# Varying a minibinder against a Lactobacillaceae head-tail connector protein

The starting design is a 63-residue minibinder that lays two helices against a mostly helical surface of a head-tail connector protein from Lactobacillaceae.

Target sequence, possibly one domain of the protein: MVKLEDLKLSLRLDEDWDDGLLQNYIDTAQNYIMSAVNSGASLEEFNKYKQFDFATSLLAQYWYINRSMDTSNGVPDSVLSMIQQLRGHITNETVS

Starting binder sequence: SLERDERLAQIMKNLFRKYGGDMTREDAQMAKQAGIEFLKEAGVSEDVVQEAARMMQEMIDAN

Modelled complex:
């Protein structure tokens, strides 16, 4: 699971004034990736795969860095590649 | 700037170190390529991207 403190350290955020915003990007990124991969799978199933945490961190970081631009709602090709990899791991068979 | 580029590359290497060790070799290679593409999409210079790619490959090979 992606932790706020770990992403803050990577982004060199020493203060708490953006914590709520960054946590919202993390939560939103998790939900976006889960829906794109397999909307029927639980968070517990996704948390078995470090690829999920890696992709979540990439997407949350992307949105945070670009939060003042019109493209901040986009999904980079790097994250789309990770979504395809996760689809190979989290199939209808694995969730049932 | 070079400072920005190096910061983004360091973030990527830290993320890969944190999450890549529990992946299969094939999955880690795909995650590395995704990380490289992320840096390129962010406009990081080719020299910095290549150094980050080398270090991530070393992490894969060490496992």
């Amino acid at each position: 699971m992606v932790k706020l403190e770990d992403l803050k350290l990577s982004l060199r955020l020493d203060e708490d004034w953006d914590d709520g915003l960054l946590q919202n990007y993390i939560d939103t990124a998790q939900n976006y990736i889960m829906s794109a991969v397999n909307s029927g799978a639980s968070l517990e199933e996704f948390n078995k795969y470090k690829q999920f945490d890696f992709a979540t961190s990439l997407l949350a970081q992307y949105w945070y860095i670009n939060r003042s631009m019109d493209t901040s709602n986009g999904v980079p090709d790097s994250v789309l590649s990770m979504i395809q990899q996760l689809r190979g791991h989290i199939t209808n068979e694995t969730v049932s | 700037s070079l400072e920005r580029d190096e910061r983004l590359a360091q973030i990527m290497k830290n993320l890969f170190r944190k999450y890549g060790g529990d992946m299969t070799r094939e999955d880690a290679q795909m995650a590395k390529q995704a990380g490289i593409e992320f840096l390129k999409e962010a406009g990081v210079s080719e020299d910095v991207v290549q150094e980050a790619a080398r270090m991530m490959q070393e992490m894969i090979d060490a496992n």

Binder residues Met12, Leu15, Phe16 and Tyr19 in helix 1, and Ala31 and Phe38 in helix 2, gather around a hydrophobic patch formed by the target's Phe54 and Leu58. Farther out, the binder's Lys18, Asp27 and Glu41 make polar contacts. All structures and binding effects here come from computer predictions of the complex, not from measurements. Each variant is compared with its parent, the best design up to that point.

## E41L

Glu41, in binder helix 2, lies against the target's Pro76 and Asp77 and hydrogen-bonds to Ser78 and the Asp77 backbone. The predicted binding call for E41L is a large loss, so the starting design remains the parent.

Leucine touches the target's Tyr62 and Pro76, but its side chain cannot form hydrogen bonds. Losing them probably costs more than is saved by removing a negative charge near Asp77.

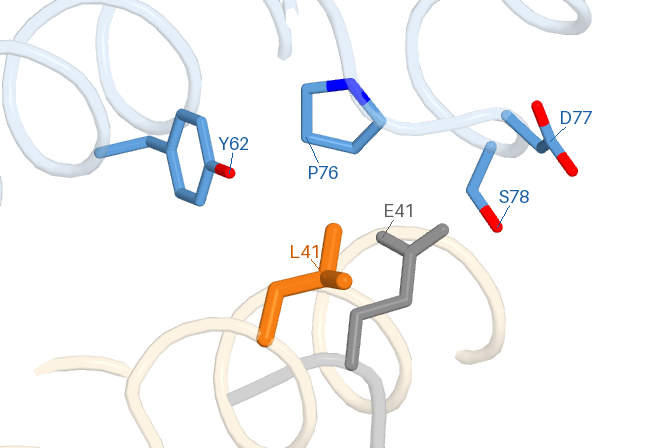
E41L, with the old side chain in gray, the new one in orange, and target residues Tyr62, Pro76, Asp77 and Ser78 in blue. Throughout, dashed lines are the polar contacts of just the one model drawn; only those that persist from model to model count as bonds in the text.

## M12I

Met12, in binder helix 1, rests on the target's Phe54 and Leu58. M12I is expected to improve binding, and this variant becomes the parent.

Isoleucine only grazes Leu58, while the binder's Leu15 now reaches that residue. A shorter side chain may let its neighbors settle onto the patch, although some contacts elsewhere are lost.

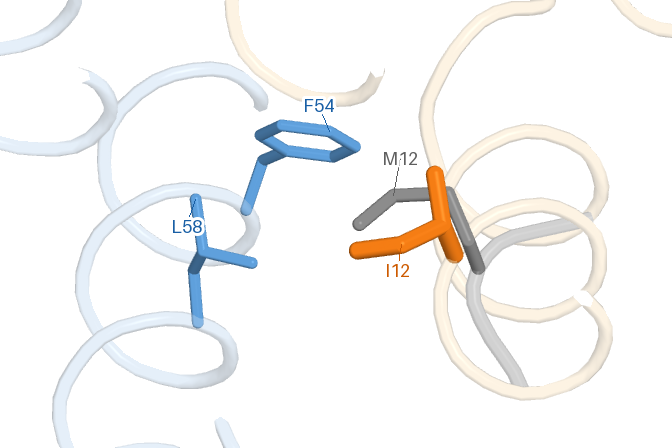
M12I beside target residues Phe54 and Leu58.

## E41W

In the new parent, binder Glu41 still touches the target's Pro76 and bonds to the Asp77 backbone. Given E41W, the variant is expected to fall far short of the parent in binding, and glutamate stays.

Tryptophan lies against the target's Tyr62 and Asn66 instead. Both hydrophobic replacements give up the backbone hydrogen bond, which suggests that this polar anchor matters more than added nonpolar surface.

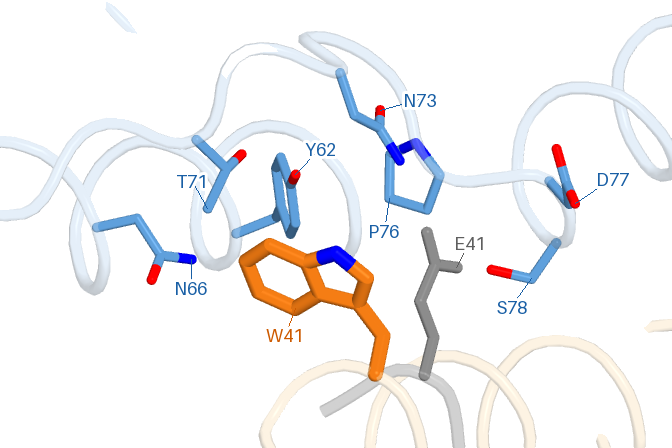
E41W among target residues including Tyr62, Asn66, Pro76 and Asp77.

## L15I

Leu15, in binder helix 1, contacts the target's Phe54, Ser57 and Leu58. After L15I, the binder is predicted to hold the target about as tightly as the parent does, so leucine is retained.

Isoleucine keeps those partners and adds the target's Gln61. The two isomers appear to cover the patch equally well.

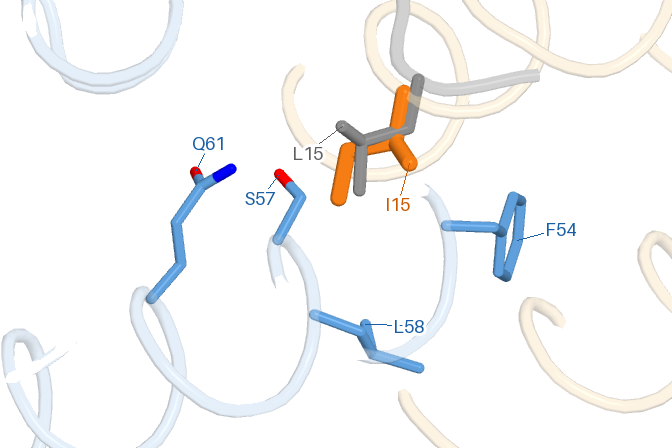
L15I with target residues Phe54, Ser57, Leu58 and Gln61.

## A31G

The methyl group of Ala31, in binder helix 2, sits against the target's Phe54 and Met82. As a variant of the parent, A31G is modelled as a much weaker binder and is set aside.

Glycine hardly reaches Phe54, and the binder's Asp27 loses its hydrogen bond to target His89. Removing the methyl probably leaves a gap, and glycine's flexibility may also destabilize the helix.

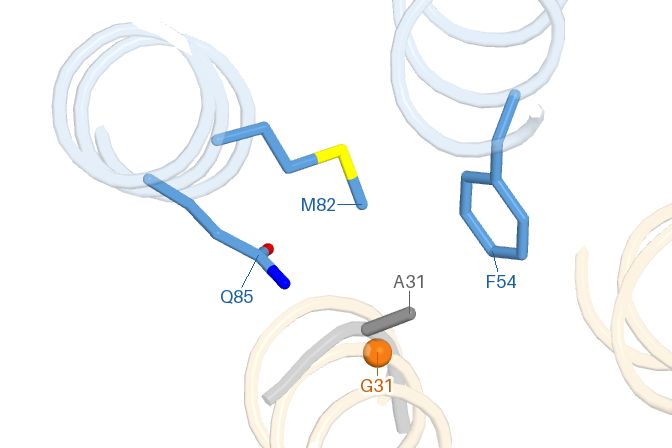
A31G near target residues Phe54, Met82 and Gln85.

## E37L

Glu37, in binder helix 2, touches the target's Ser78 and hydrogen-bonds to Ser81. The computed verdict on E37L is a gain in binding, and it joins M12I in the parent.

Leucine rests against the target's Asp77 and Ser78, and binder Glu41 gains a hydrogen bond to the Ser78 backbone. Replacing a negative charge near Asp77 with a nonpolar group may seat this part of the helix better.

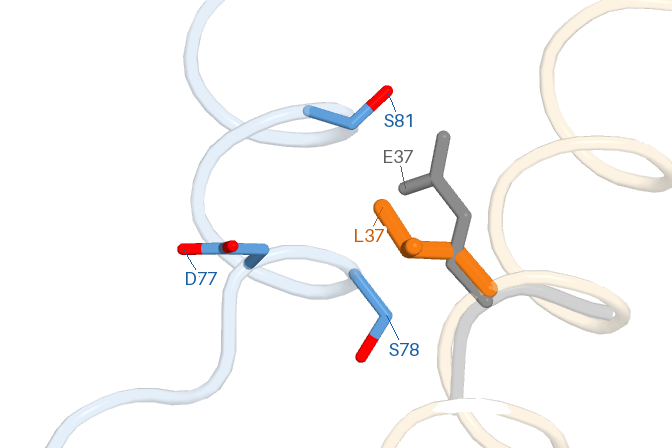
E37L alongside target residues Asp77, Ser78 and Ser81.

## D22E

Asp22, in the loop between the two binder helices, leans on the target's Lys50. D22E is expected to leave binding about as it is, and the parent stands.

The longer glutamate keeps that contact and forms a salt bridge with Lys50. Such pairs often yield little where water competes for the charges, as it may here.

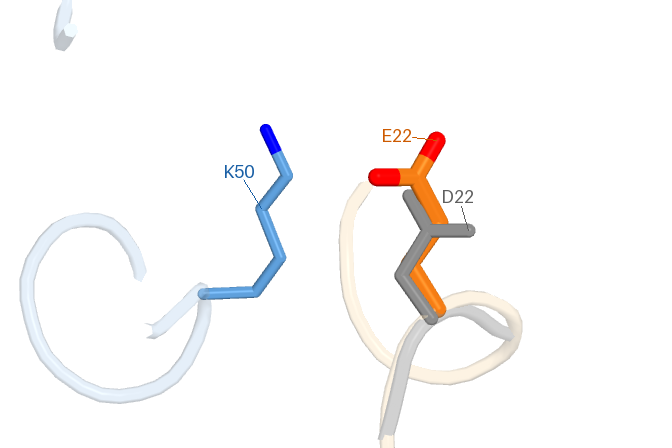
D22E next to target residue Lys50.

## L15Q

The parent's Leu15 covers the target's Phe54, Ser57 and Leu58. Given L15Q, the variant is expected to bind less well than the parent and is dropped.

Glutamine hydrogen-bonds to the target's Ser10 and still meets Phe54 and Ser57, but loses Leu58. Since isoleucine is tolerated, the likely problem is a polar amide on a hydrophobic patch.

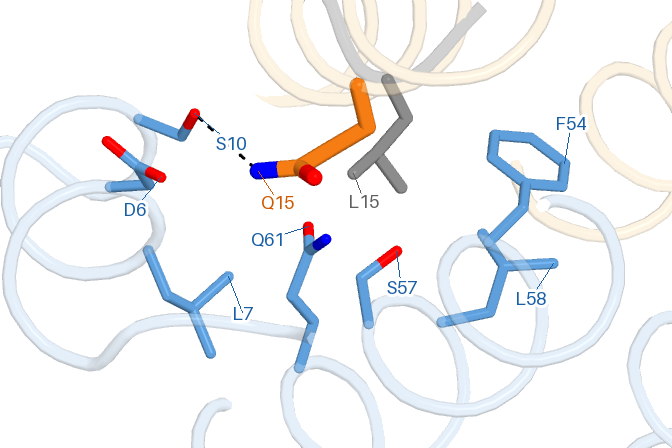
L15Q among target residues including Ser10, Phe54, Ser57 and Leu58.

## I11H

Ile11, in binder helix 1, only brushes the target's Ser10, Leu11, Gln61 and Ile65. After I11H, the binder's predicted hold is looser than the parent's, so isoleucine stays.

Histidine contacts Leu11 and hydrogen-bonds to Ser10 and Gln61, while binder Leu15 loses touch with target Leu58. The new bonds may not repay the cost of stripping water from histidine and disturbing nearby packing.

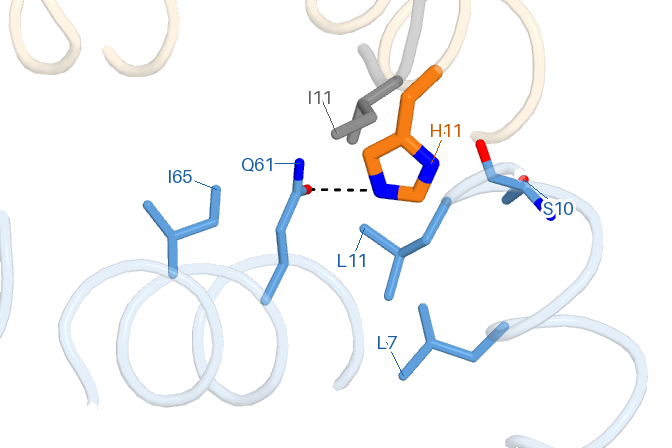
I11H with target residues Leu7, Ser10, Leu11, Gln61 and Ile65.

## A42M

Ala42, in binder helix 2, has no consistent contact with the target. The A42M variant is predicted to be a stronger binder, making M12I+E37L+A42M the parent.

Methionine reaches the target's Tyr62 and Ile65, with the other contacts unchanged. Its long, flexible side chain seems to extend the hydrophobic interface to a surface that alanine is too short to use.

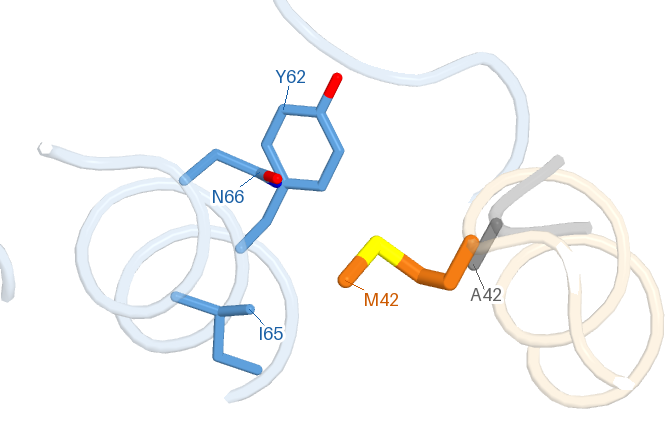
A42M beside target residues Tyr62, Ile65 and Asn66.

## F16E

Phe16, in binder helix 1, lies against the target's Phe54. The predicted binding call for F16E is essentially no change, and the mutation is not kept.

Glutamate only skims Phe54. The binder's Leu15 and Met42 also lose contact with target Ser57 and Ile65, respectively. The contacts do not explain why these losses are tolerated.

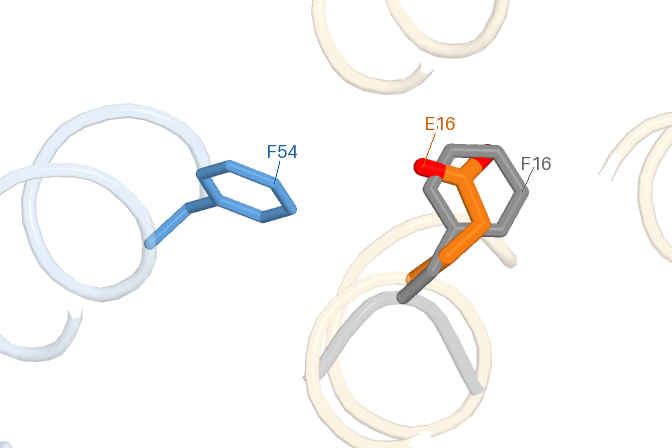
F16E next to target residue Phe54.

## F38V

Phe38, in binder helix 2, nestles against the target's Leu58, Tyr62 and Ser78. F38V is expected to weaken binding greatly, so the parent is unchanged.

Valine still touches Leu58 and Tyr62 but no longer Ser78. It probably fills much less of the space than the aromatic ring, and its branched shape is less suited to a helix.

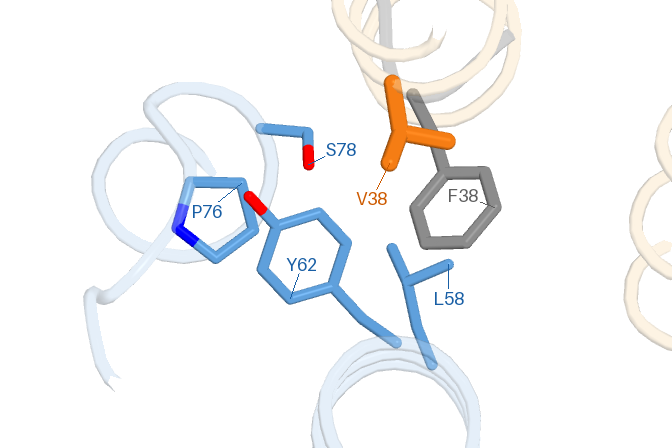
F38V with target residues Leu58, Tyr62, Pro76 and Ser78.

## F38P

Proline now replaces the same binder ring, which spans the target's Leu58, Tyr62 and Ser78. Given F38P, the variant is expected to trail far behind the parent in binding, and Phe38 remains.

Proline meets Tyr62 and Ser78 but loses Leu58, and binder Glu41 parts from target Pro76. Proline may distort the helix, though lost bulk is a likely cause shared with valine.

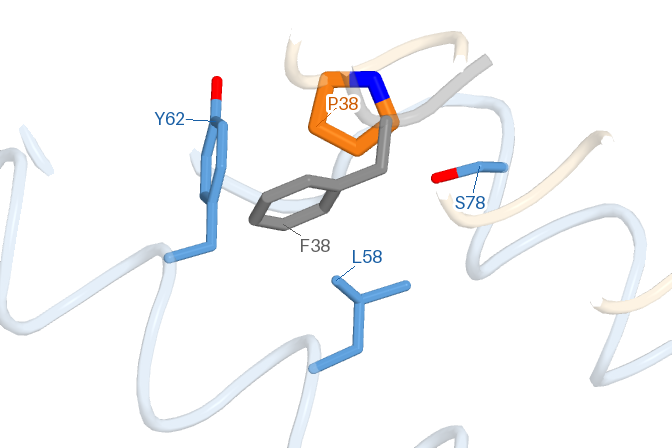
F38P near target residues Leu58, Tyr62 and Ser78.

## R7N

Arg7, in binder helix 1, lies against the target's Arg12, bringing like charges together. After R7N, the modelled grip on the target is about as tight as the parent's, and arginine is retained.

Asparagine removes the repulsion and hydrogen-bonds to Arg12, but gives up the packing. These effects may cancel, or the position may simply contribute little.

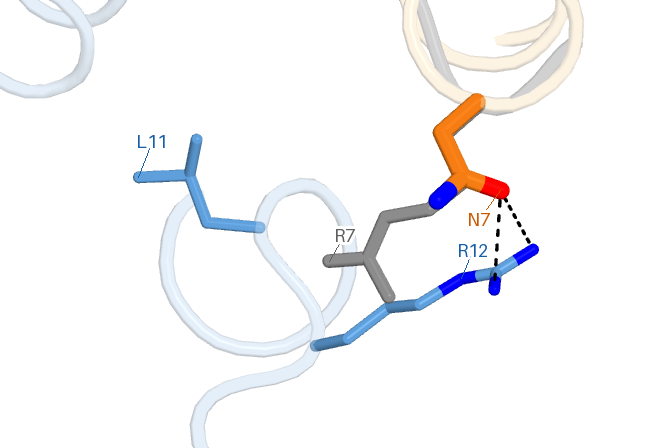
R7N beside target residues Leu11 and Arg12.

## A31Y

The parent's Ala31 contacts the target's Phe54 and Met82. As a variant, A31Y is computed to be about as effective a binder, and it is not carried forward.

Tyrosine keeps both partners, adds the target's Gln51 and Gln85, and hydrogen-bonds to Gln85 and the Met82 backbone. The binder's Leu15, Phe38 and Met42 all lose some packing, which may offset those gains.

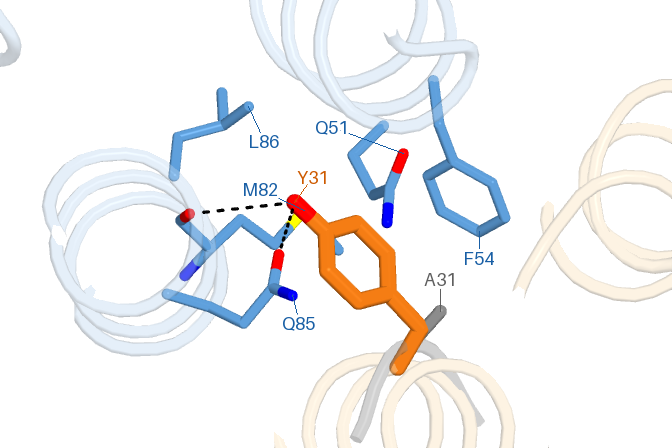
A31Y among target residues Gln51, Phe54, Met82, Gln85 and Leu86.

## Y19F

Tyr19, in binder helix 1, rests on the target's Lys50, Asp53 and Phe54. The computed verdict on Y19F is a loss of binding, so tyrosine stays.

Phenylalanine touches the same residues, leaving the result unexplained by contacts. The tyrosine hydroxyl may suit the charged surroundings of Lys50 and Asp53 better than a bare ring does.

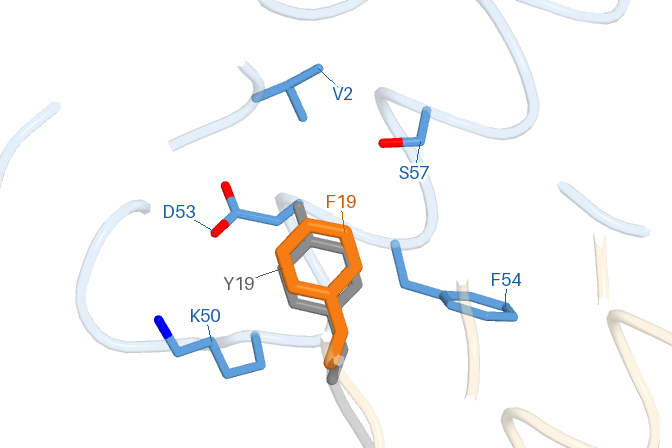
Y19F with target residues including Lys50, Asp53 and Phe54.

## A31I

This mutation puts a branched side chain in place of binder Ala31, which meets the target's Phe54 and Met82. A31I is expected to leave binding much the same, and the parent keeps alanine.

Isoleucine holds both contacts and adds the target's Gln51, while contacts around the binder's loop rearrange. Taken with glycine and tyrosine, this suggests that the position needs at least a methyl group but gains little from more.

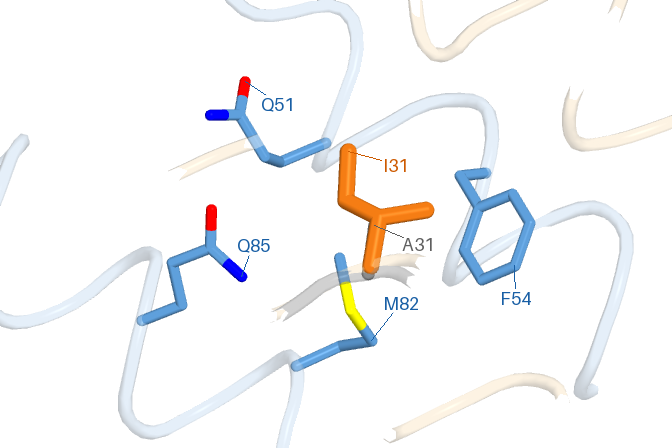
A31I near target residues Gln51, Phe54, Met82 and Gln85.

## I12Y

The parent's Ile12 makes only glancing contact with the target's Leu58. Given I12Y, the variant is expected to bind far less well than the parent and is set aside.

Tyrosine lies on the target's Phe54 and Leu58, but binder Ala31 loses its contacts with target Phe54 and Met82. The ring may prop helix 2 away from the patch. Crowding would also fit the preference for isoleucine over the longer methionine.

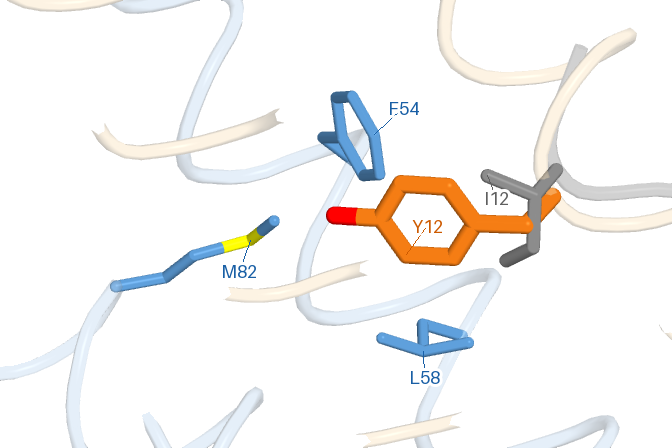
I12Y beside target residues Phe54, Leu58 and Met82.

## M12I+E37L+A42M

The best design of the series carries M12I+E37L+A42M. It is predicted to bind far better than the starting design, and its interface is modelled with confidence.

Final binder sequence: SLERDERLAQIIKNLFRKYGGDMTREDAQMAKQAGILFLKEMGVSEDVVQEAARMMQEMIDAN

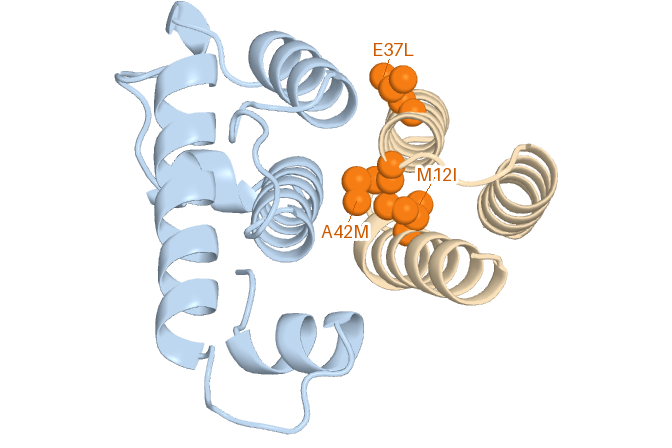
The whole final complex, with the target in pale blue, the binder in pale orange, and the side chains of M12I+E37L+A42M as orange spheres.

## What this target wants from a binder

The predictions favor a well-fitted hydrophobic cover over the target's Phe54, Leu58, Tyr62 and Met82. On the binder, that means a large ring such as phenylalanine at 38, leucine or isoleucine at 15, at least a methyl group at 31, and a compact isoleucine at 12. Methionine at 42 extends the cover to target Ile65, and leucine at 37 suits the surface near target Asp77 better than glutamate does.

Among the binder's polar groups, the models favor keeping Glu41, which bonds to the target backbone at Asp77 and Ser78, and the hydroxyl of Tyr19. Binder positions 7, 16 and 22 tolerate the replacements tried.

The changes to avoid, by these predictions, are glycine at 31, valine or proline at 38, a bulky ring at 12, and hydrophobic replacements at 41. Histidine at 11 and glutamine at 15 are also disfavored, even though each adds hydrogen bonding to the target.